The target was RNA polymerase factor sigma C from Bacillaceae.

Target sequence, possibly a single domain: MQEDVVGEMVISIDDIIDQYGEDVWKLVFSYVQQEAVADDLTQDIFIKVYKKMHTYQGSSTIRTWIWKIAINHCKDYLKSWYKRNVQVQEDWVFQSLRSEGSIEHQIVQNDEDQKLEQEVLLLPVKYREVIYLFYYEEQSVKDISLLLQLKENTVKTRLRRAKQLLKERLVEE

Starting nanobody, numbered sequentially along the chain: QLQLVESGGGLVQAGGSMRLSCAASRNIENYLMGWHRQAPGKQRELVAKIGDGETSYADSVKGRFTISRDNTKNTVYLQMNSLKVEDTAVYYCAAKLPPSTPSYWGQGTQVTVSS

In silico complex, binder last:
């Protein structure tokens, strides 16, 4: 059980950022997949954490409490993005997908790991988040259920579907 | 890499109807999807967009065209009714993953409306 102890200890926001900042950034990146946006949202999240620290009651670990704030903020951002980009009648920005990447010969073992990570990032959010939390952060189905406010069976079903989608993509390529 | 393949185009008489389909190689639930068209000698223009249950349309097609999606089939549709000769164009399906900068495009399908 890897829970932070918060009880009677006074924890500064600087200590929280030092301890959780990198991991929160990685979590945010799994949702938004853009470094500049992840930077901005991570900053927003820790501002929210700072403003809400006095409301933390210890019913869950402080990490879980922070993660709920982070996940909710990411989902709110994506919802707002859709509203801005669907309802505005601006044309889609046409962009060439391939300006050019570096051509590097990759070792076969690392190619499979890089390919899997890329395929995870392309999953729909509802599948990507459970894969990230379960495999990359090694959280239990119970803890993911708490974080995402989903029934445990829903988490299990989404994990199963996410794995199926990943298997299909890795075999196809 | 998201691949998009349009189908359903062809020849239709003015006043007729046609439905275009855009089959995606991946689940598209989180993509902003859209249809564009390019008439000969003209610039490509937005026709319709769909994302997160919201839709929008170019003024020239409002009331005549309907965009929809079926995420279980990874497919986006454009139902075109009351077609006019000026709707003649190559129609392109497009997708953008928020807040991604890359946009993905299909190869297009020809729609020809005859008088």
């Amino acid at each position: 059980m890897q829970e932070d102890v918060v009880g009677e200890m006074v924890i500064s926001i600087d200590d929280i950022i030092d301890q959780y900042g990198e991991d929160v950034w990685k979590l945010v990146f799994s949702y938004v997949q853009q470094e500049a946006v992840a930077d901005d949202l991570t900053q927003d999240i820790f501002i929210k954490v700072y403003k809400k620290m006095h409301t933390y009651q210890g019913s869950s670990t402080i990490r879980t409490w922070i993660w709920k704030i982070a996940i909710n903020h990411c989902k709110d951002y994506l919802k707002s993005w859709y509203k801005r980009n669907v309802q505005v009648q601006e044309d889609w920005v046409f962009q060439s997908l391939r300006s050019e990447g570096s051509i590097e010969h990759q070792i076969v073992q690392n190619d499979e790991d890089q390919k899997l990570e890329q395929e995870v990032l392309l999953l729909p959010v509802k599948y990507r988040e459970v894969i990230y939390l379960f495999y990359y952060e090694e959280q239990s189905v119970k803890d993911i259920s708490l974080l995402l406010q989903l029934k445990e069976n829903t988490v299990k079903t989404r994990l199963r579907r996410a794995k199926q989608l990943l298997k299909e993509r890795l075999v196809e390529e | 890499q998201l691949q998009l393949v349009e189908s359903g185009g062809g020849l239709v008489q003015a006043g007729g109807s046609m439905r275009l389909s855009c089959a995606a190689s991946r689940n598209i639930e989180n993509y902003l999807m859209g249809w564009h068209r390019q008439a000969p000698g003209k610039q490509r223009e937005l026709v319709a967009k769909i994302g997160d249950g919201e839709t929008s349309y170019a003024d020239s097609v409002k009331g005549r065209f309907t965009i929809s999606r079926d995420n279980t089939k990874n497919t986006v549709y454009l139902q075109m009714n009351s077609l006019k000769v000026e709707d003649t164009a190559v129609y392109y399906c497009a997708a953008k993953l928020p807040p991604s900068t890359p946009s993905y495009w299909g190869q297009g399908t020809q729609v020809t409306v005859s008088s």

All structures and binding effects described here were predicted by computation, and none was measured.

The first mutant changed L to H at position 32, in the binder's CDR1, and its predicted interface was far worse than that of the starting design. L32 had nestled against the target's W81, N85, V86 and W92, whereas the mutant could not be placed reliably. A polar imidazole probably suited this largely hydrophobic patch less well than leucine did. The starting sequence remained the working design.

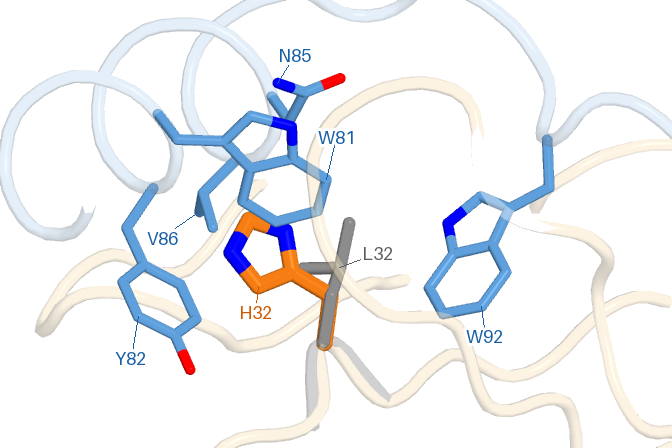
L to H at position 32 is laid onto the earlier pose, with the old side chain gray, the new one orange, and target residues W81, Y82, N85, V86 and W92 blue. Each close-up shows one of several predicted models, with close polar atoms joined by dashes; only those that persist from model to model count as bonds in the text.

Following E to A at position 29 and G to D at position 34, both in CDR1, the modelled complex showed severely impaired binding. E29 had formed a salt bridge with the target's K126, and G34 had grazed the target's W92. No dependable pose emerged for the mutant. Losing the charge pair or pushing a carboxylate toward the tryptophan could each have been costly.

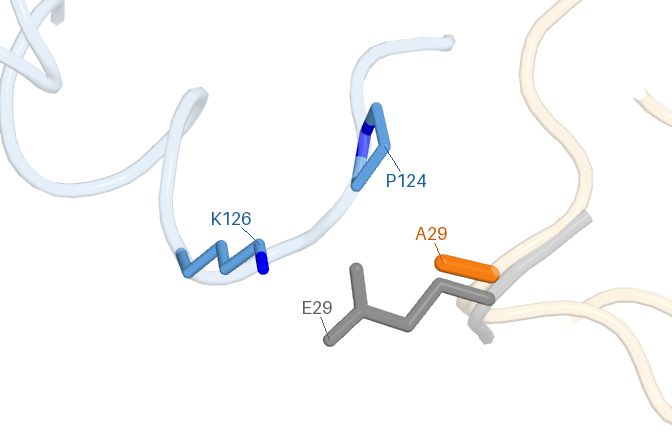
E to A at position 29 is shown with target residues P124 and K126.

With E to D at position 54 in place, predicted binding fell. In CDR2, E54 had rested against the target's V86 and Q87 and hydrogen-bonded to the latter. Aspartate keeps the charge but has one less methylene, so it may have lacked reach and packing surface, although the mutant's placement was too uncertain to confirm this.

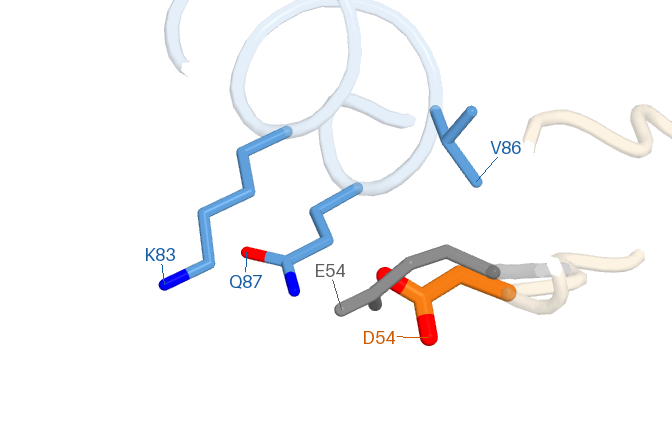
E to D at position 54 is shown with target residues K83, V86 and Q87.

The next mutant combined R to L at position 26, A to V at position 94 and A to F at position 95, and its interface was predicted to be worse than the working design's. In CDR1, R26 had made a salt bridge to the target's E119 and lain against its L122 and R169. In CDR3, A94 had contacted the target's W92, while A95 only brushed it. Without a trustworthy new pose, both the lost charge and crowding near the tryptophan remained possible causes.

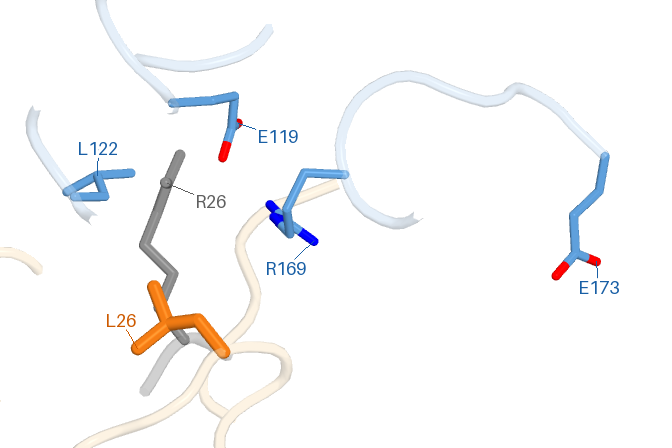
R to L at position 26 is shown with target residues E119, L122 and R169.

Following N to D at position 30, L to R at position 97 and S to D at position 103, the complex showed improved binding in the prediction. D30 in CDR1 kept asparagine's contacts with the target's Y82, P124 and V125, and D103 in CDR3 stayed peripheral. Also in CDR3, where L97 had scarcely reached the target, R97 hydrogen-bonded to the target's Q33 and the backbone of its L121 and L122. Those bonds may have outweighed repulsion from the target's nearby R128, but no mutation was tested alone. All three entered the working design.

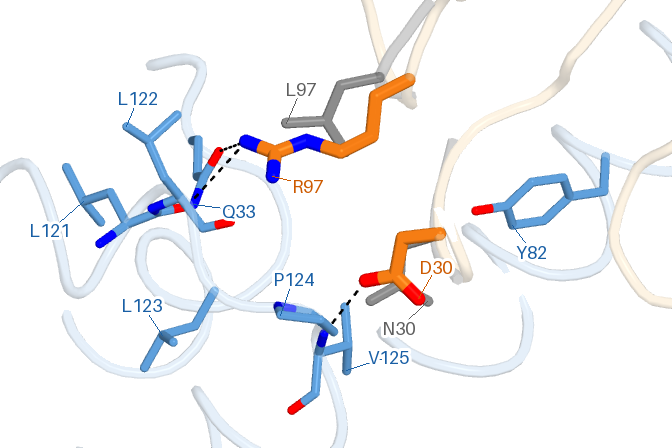
N to D at position 30 and L to R at position 97 are shown with target residues Q33, Y82 and L121 through V125.

With G to Q at position 51 and S to G at position 56 in CDR2, computed binding dropped. Q51 settled against the target's Y82 and V86, which glycine had hardly touched, but G56 lost serine's hydrogen bond to the V86 backbone. The binder's K49 picked up a bond to that backbone, so the contacts did not clearly explain the decline.

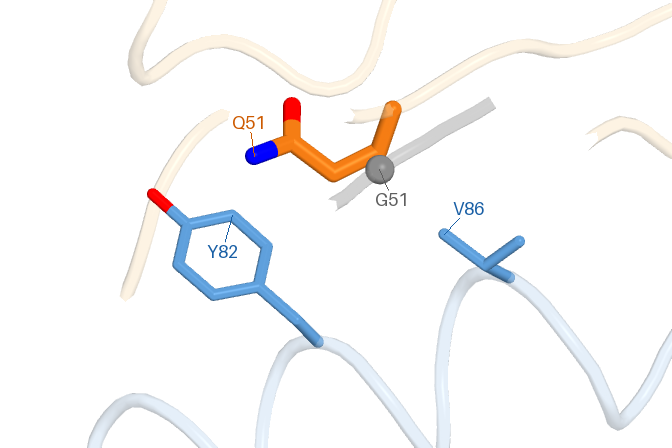
G to Q at position 51 is shown with target residues Y82 and V86.

For N to L at position 27 together with P to T at position 99, the predicted interface was better than the working design's. In CDR1, N27 had touched only the target's P124, while leucine also reached its Y127 and L165, plausibly burying more nonpolar surface. In CDR3, T99 lay against the target's Q33, giving up proline's contacts with its V32, Q34, V37, Y77 and W81. The binder's R97 lost two hydrogen bonds and its P98 gained one. Both mutations were carried forward, their separate effects unresolved.

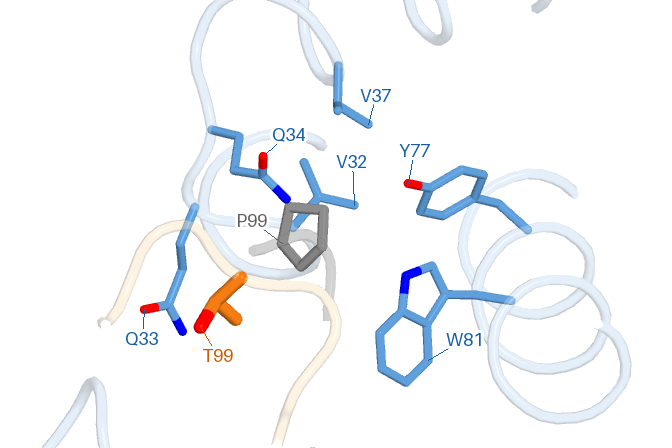
P to T at position 99 is shown with target residues V32, Q33, Q34, V37, Y77 and W81.

Following D to W at position 30 and P to F at position 102, modelled binding was greatly impaired. W30 kept contact with the target's Y82, P124 and V125 and added its L78 and R128, but lost the hydrogen bond to the V125 backbone. F102, at a previously marginal CDR3 position, met the target's Q95 and H105. The extra aromatic bulk may have been a poor trade for a well-placed polar contact.

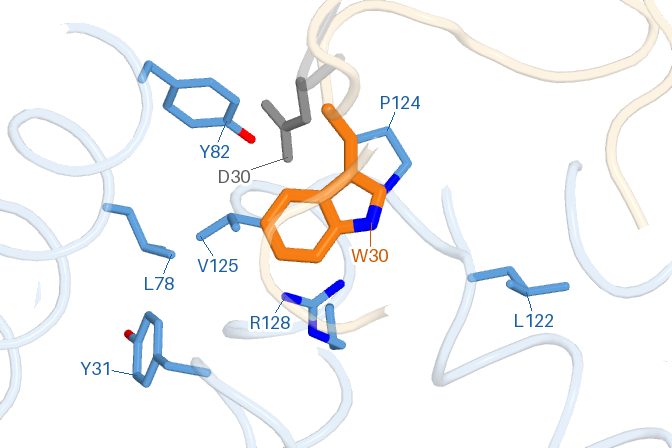
D to W at position 30 is shown with target residues L78, Y82, P124, V125 and R128.

With E to D at position 29 and R to G at position 97 in place, predicted binding declined. D29 preserved both the salt bridge to the target's K126 and the contact with its P124. G97 lost arginine's hydrogen bond to the target's L121 backbone and merely skimmed its W81, making position 97 the likelier, though unproven, cause.

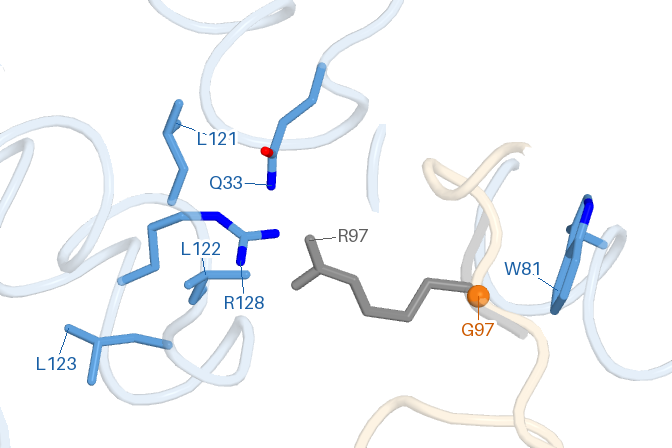
R to G at position 97 is shown with target residues Q33, W81, L121, L122 and R128.

A mutant carrying Y to W at position 31 and T to R at position 99 had a much poorer computed interface than the working design. Either aromatic at CDR1 position 31 made only glancing contact. R99 kept threonine's packing against the target's Q33, added a hydrogen bond to it and reached its Q34. However, the binder's S100 lost its bond to the Q33 backbone, and its Q1 left the target's L122. These small exchanges did not account for so large a drop.

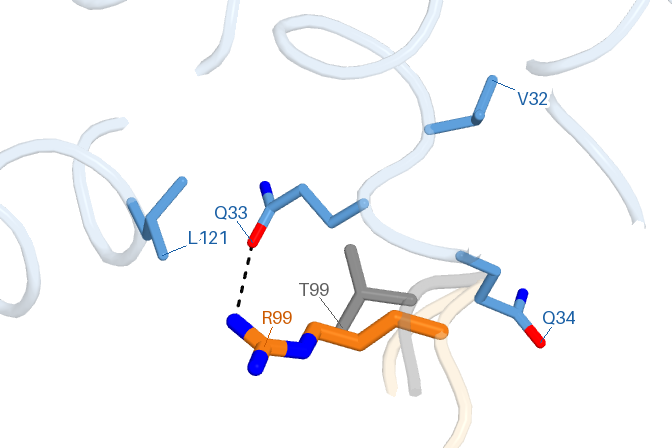
T to R at position 99 is shown with target residues V32, Q33, Q34 and L121.

Following R to P at position 97 alone, the complex was predicted to bind less well. Like glycine, proline lost the bond to the target's L121 backbone and only grazed its W81. The neighbouring binder residue P98 also lost contact with the target's L78 and Y82. Both replacements suggested that arginine helped through its long, hydrogen-bonding side chain, though either could also have altered the loop's shape.

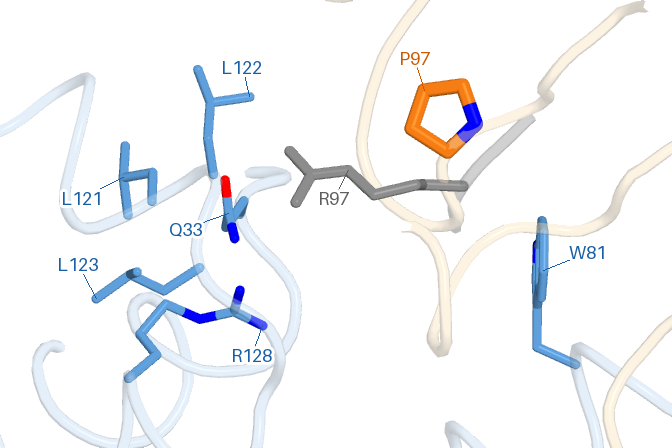
R to P at position 97 is shown with target residues Q33, W81, L121, L122 and R128.

With A to S at position 95, K to G at position 96 and S to T at position 100, all in CDR3, expected binding fell sharply. S95 gained a backbone hydrogen bond with the target's W92, while T100 lost serine's bond to the target's Q33 backbone. K96 had lain against the target's W81 and W92, which glycine hardly reached. Lysine's hydrocarbon stem can cover aromatic rings, so its removal plausibly contributed.

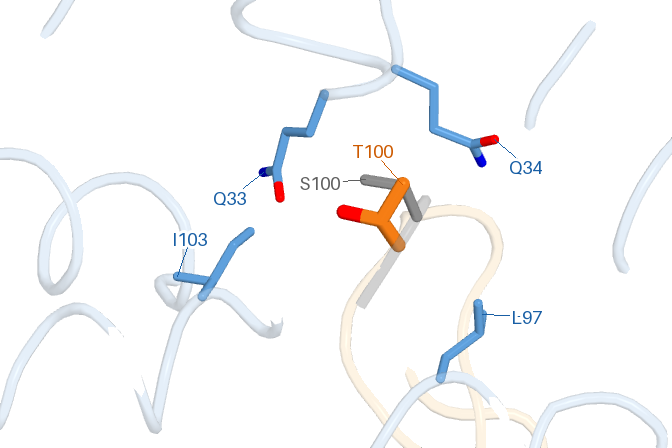
S to T at position 100 is shown with target residues Q33, Q34, L97 and I103.

For E to L at position 54, the modelled interface was better than the working design's. By this stage E54 made only faint contact with the target's K83, V86 and Q87, whereas leucine packed against the first two. The valine and the lysine's stem apparently preferred a nonpolar neighbour, which also fitted the earlier setback with short, charged aspartate. L54 joined the working design.

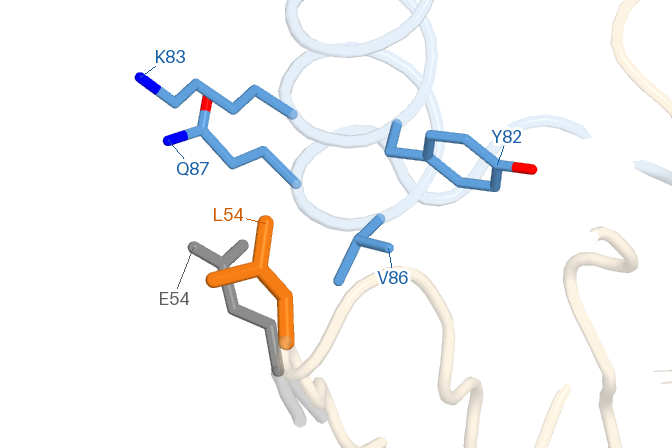
E to L at position 54 is shown with target residues Y82, K83, V86 and Q87.

Following S to N at position 56, T to P at position 99 and D to S at position 103, predicted binding was essentially unchanged. N56 retained the hydrogen bond to the target's V86 backbone. P99 traded the target's Q33 for its former contacts around V32 and Y77, while S103 lost a bond that aspartate had by then formed to the target's V93 backbone. Gains and losses may have cancelled, and the working design stayed as it was.

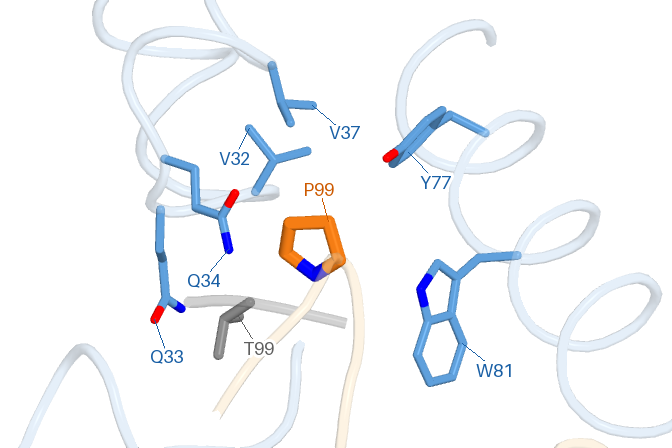
T to P at position 99 is shown with target residues V32, Q33, Q34, V37, Y77 and W81.

With L to D at position 32, Y to V at position 57 and S to G at position 100 in place, computed binding fell steeply. L32 had contacted the target's W81, N85 and W92, S100 had engaged its Q33 and Q34, and Y57 in CDR2 had just brushed its Q89. No reliable pose was found. A charge beside the tryptophans was a likely liability, echoing the histidine mutant, though the other mutations could have contributed.

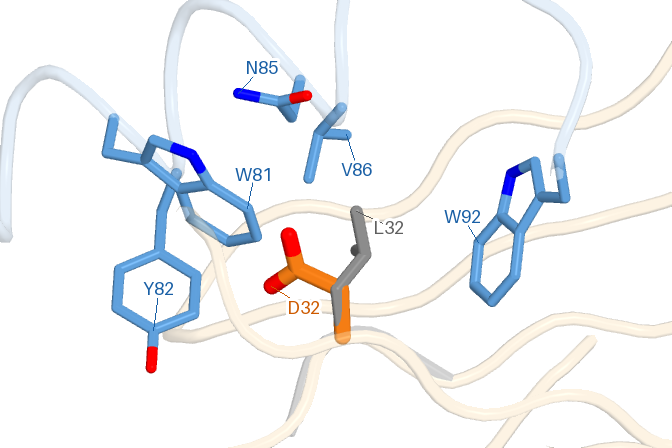
L to D at position 32 is laid onto the earlier pose, with target residues W81, Y82, N85, V86 and W92.

Pairing K to P at position 96 with T to P at position 99 gave a predicted interface far worse than the working design's. P96 still touched the target's W92 but no longer its W81, and P99 moved from the target's Q33 to its V32, V37 and Y77. Since proline at 99 had been tolerated in another combination, suspicion fell on position 96, through lost packing or a constrained backbone.

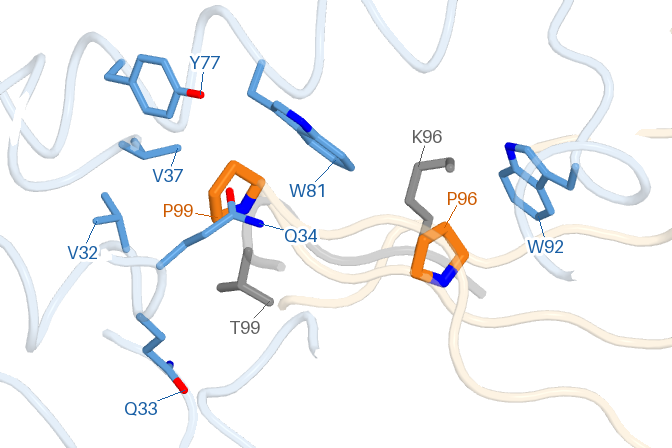
K to P at position 96 and T to P at position 99 are shown with target residues V32, Q33, V37, Y77, W81 and W92.

The best design overall carried the new residues L27, D30, L54, R97, T99 and D103. Its interface was modelled with confidence, and it was predicted to bind far better than the starting nanobody.

Final sequence: QLQLVESGGGLVQAGGSMRLSCAASRLIEDYLMGWHRQAPGKQRELVAKIGDGLTSYADSVKGRFTISRDNTKNTVYLQMNSLKVEDTAVYYCAAKRPTSTPDYWGQGTQVTVSS

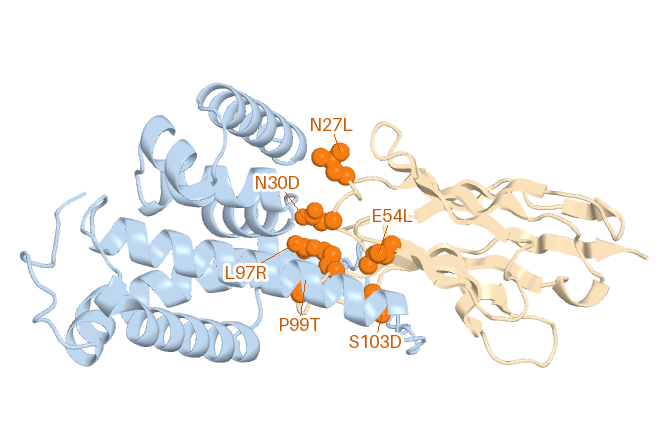
The whole final complex is shown with the target pale blue, the binder pale orange, and side chains that differ from the start as orange spheres.

The predictions favored a binder that covered the target's W81 and W92 with nonpolar surface, supplied by L32 and the stem of K96 and supported by A94, P98 and framework residues H36 and W105. They also favored leucine at position 54, against the target's K83 and V86, and, less certainly, at position 27, against its P124, Y127 and L165. Around this packing, the preferred design reached the target's backbone with polar side chains at D30, K49, S56, R97, S100 and D103, and paired R26 and E29 with the target's E119 and K126.

The clearest things to avoid were histidine at binder position 32, aspartate at 54 and proline at 97, each unfavorable on its own. Combined mutants also argued against acidic residues at 32 or 34, a bulky aromatic at 30, and glycine or proline at 96. Extra contacts alone were no guarantee: the predictions tended to favor additions that left the target's two tryptophans covered and most bonds to its backbone intact.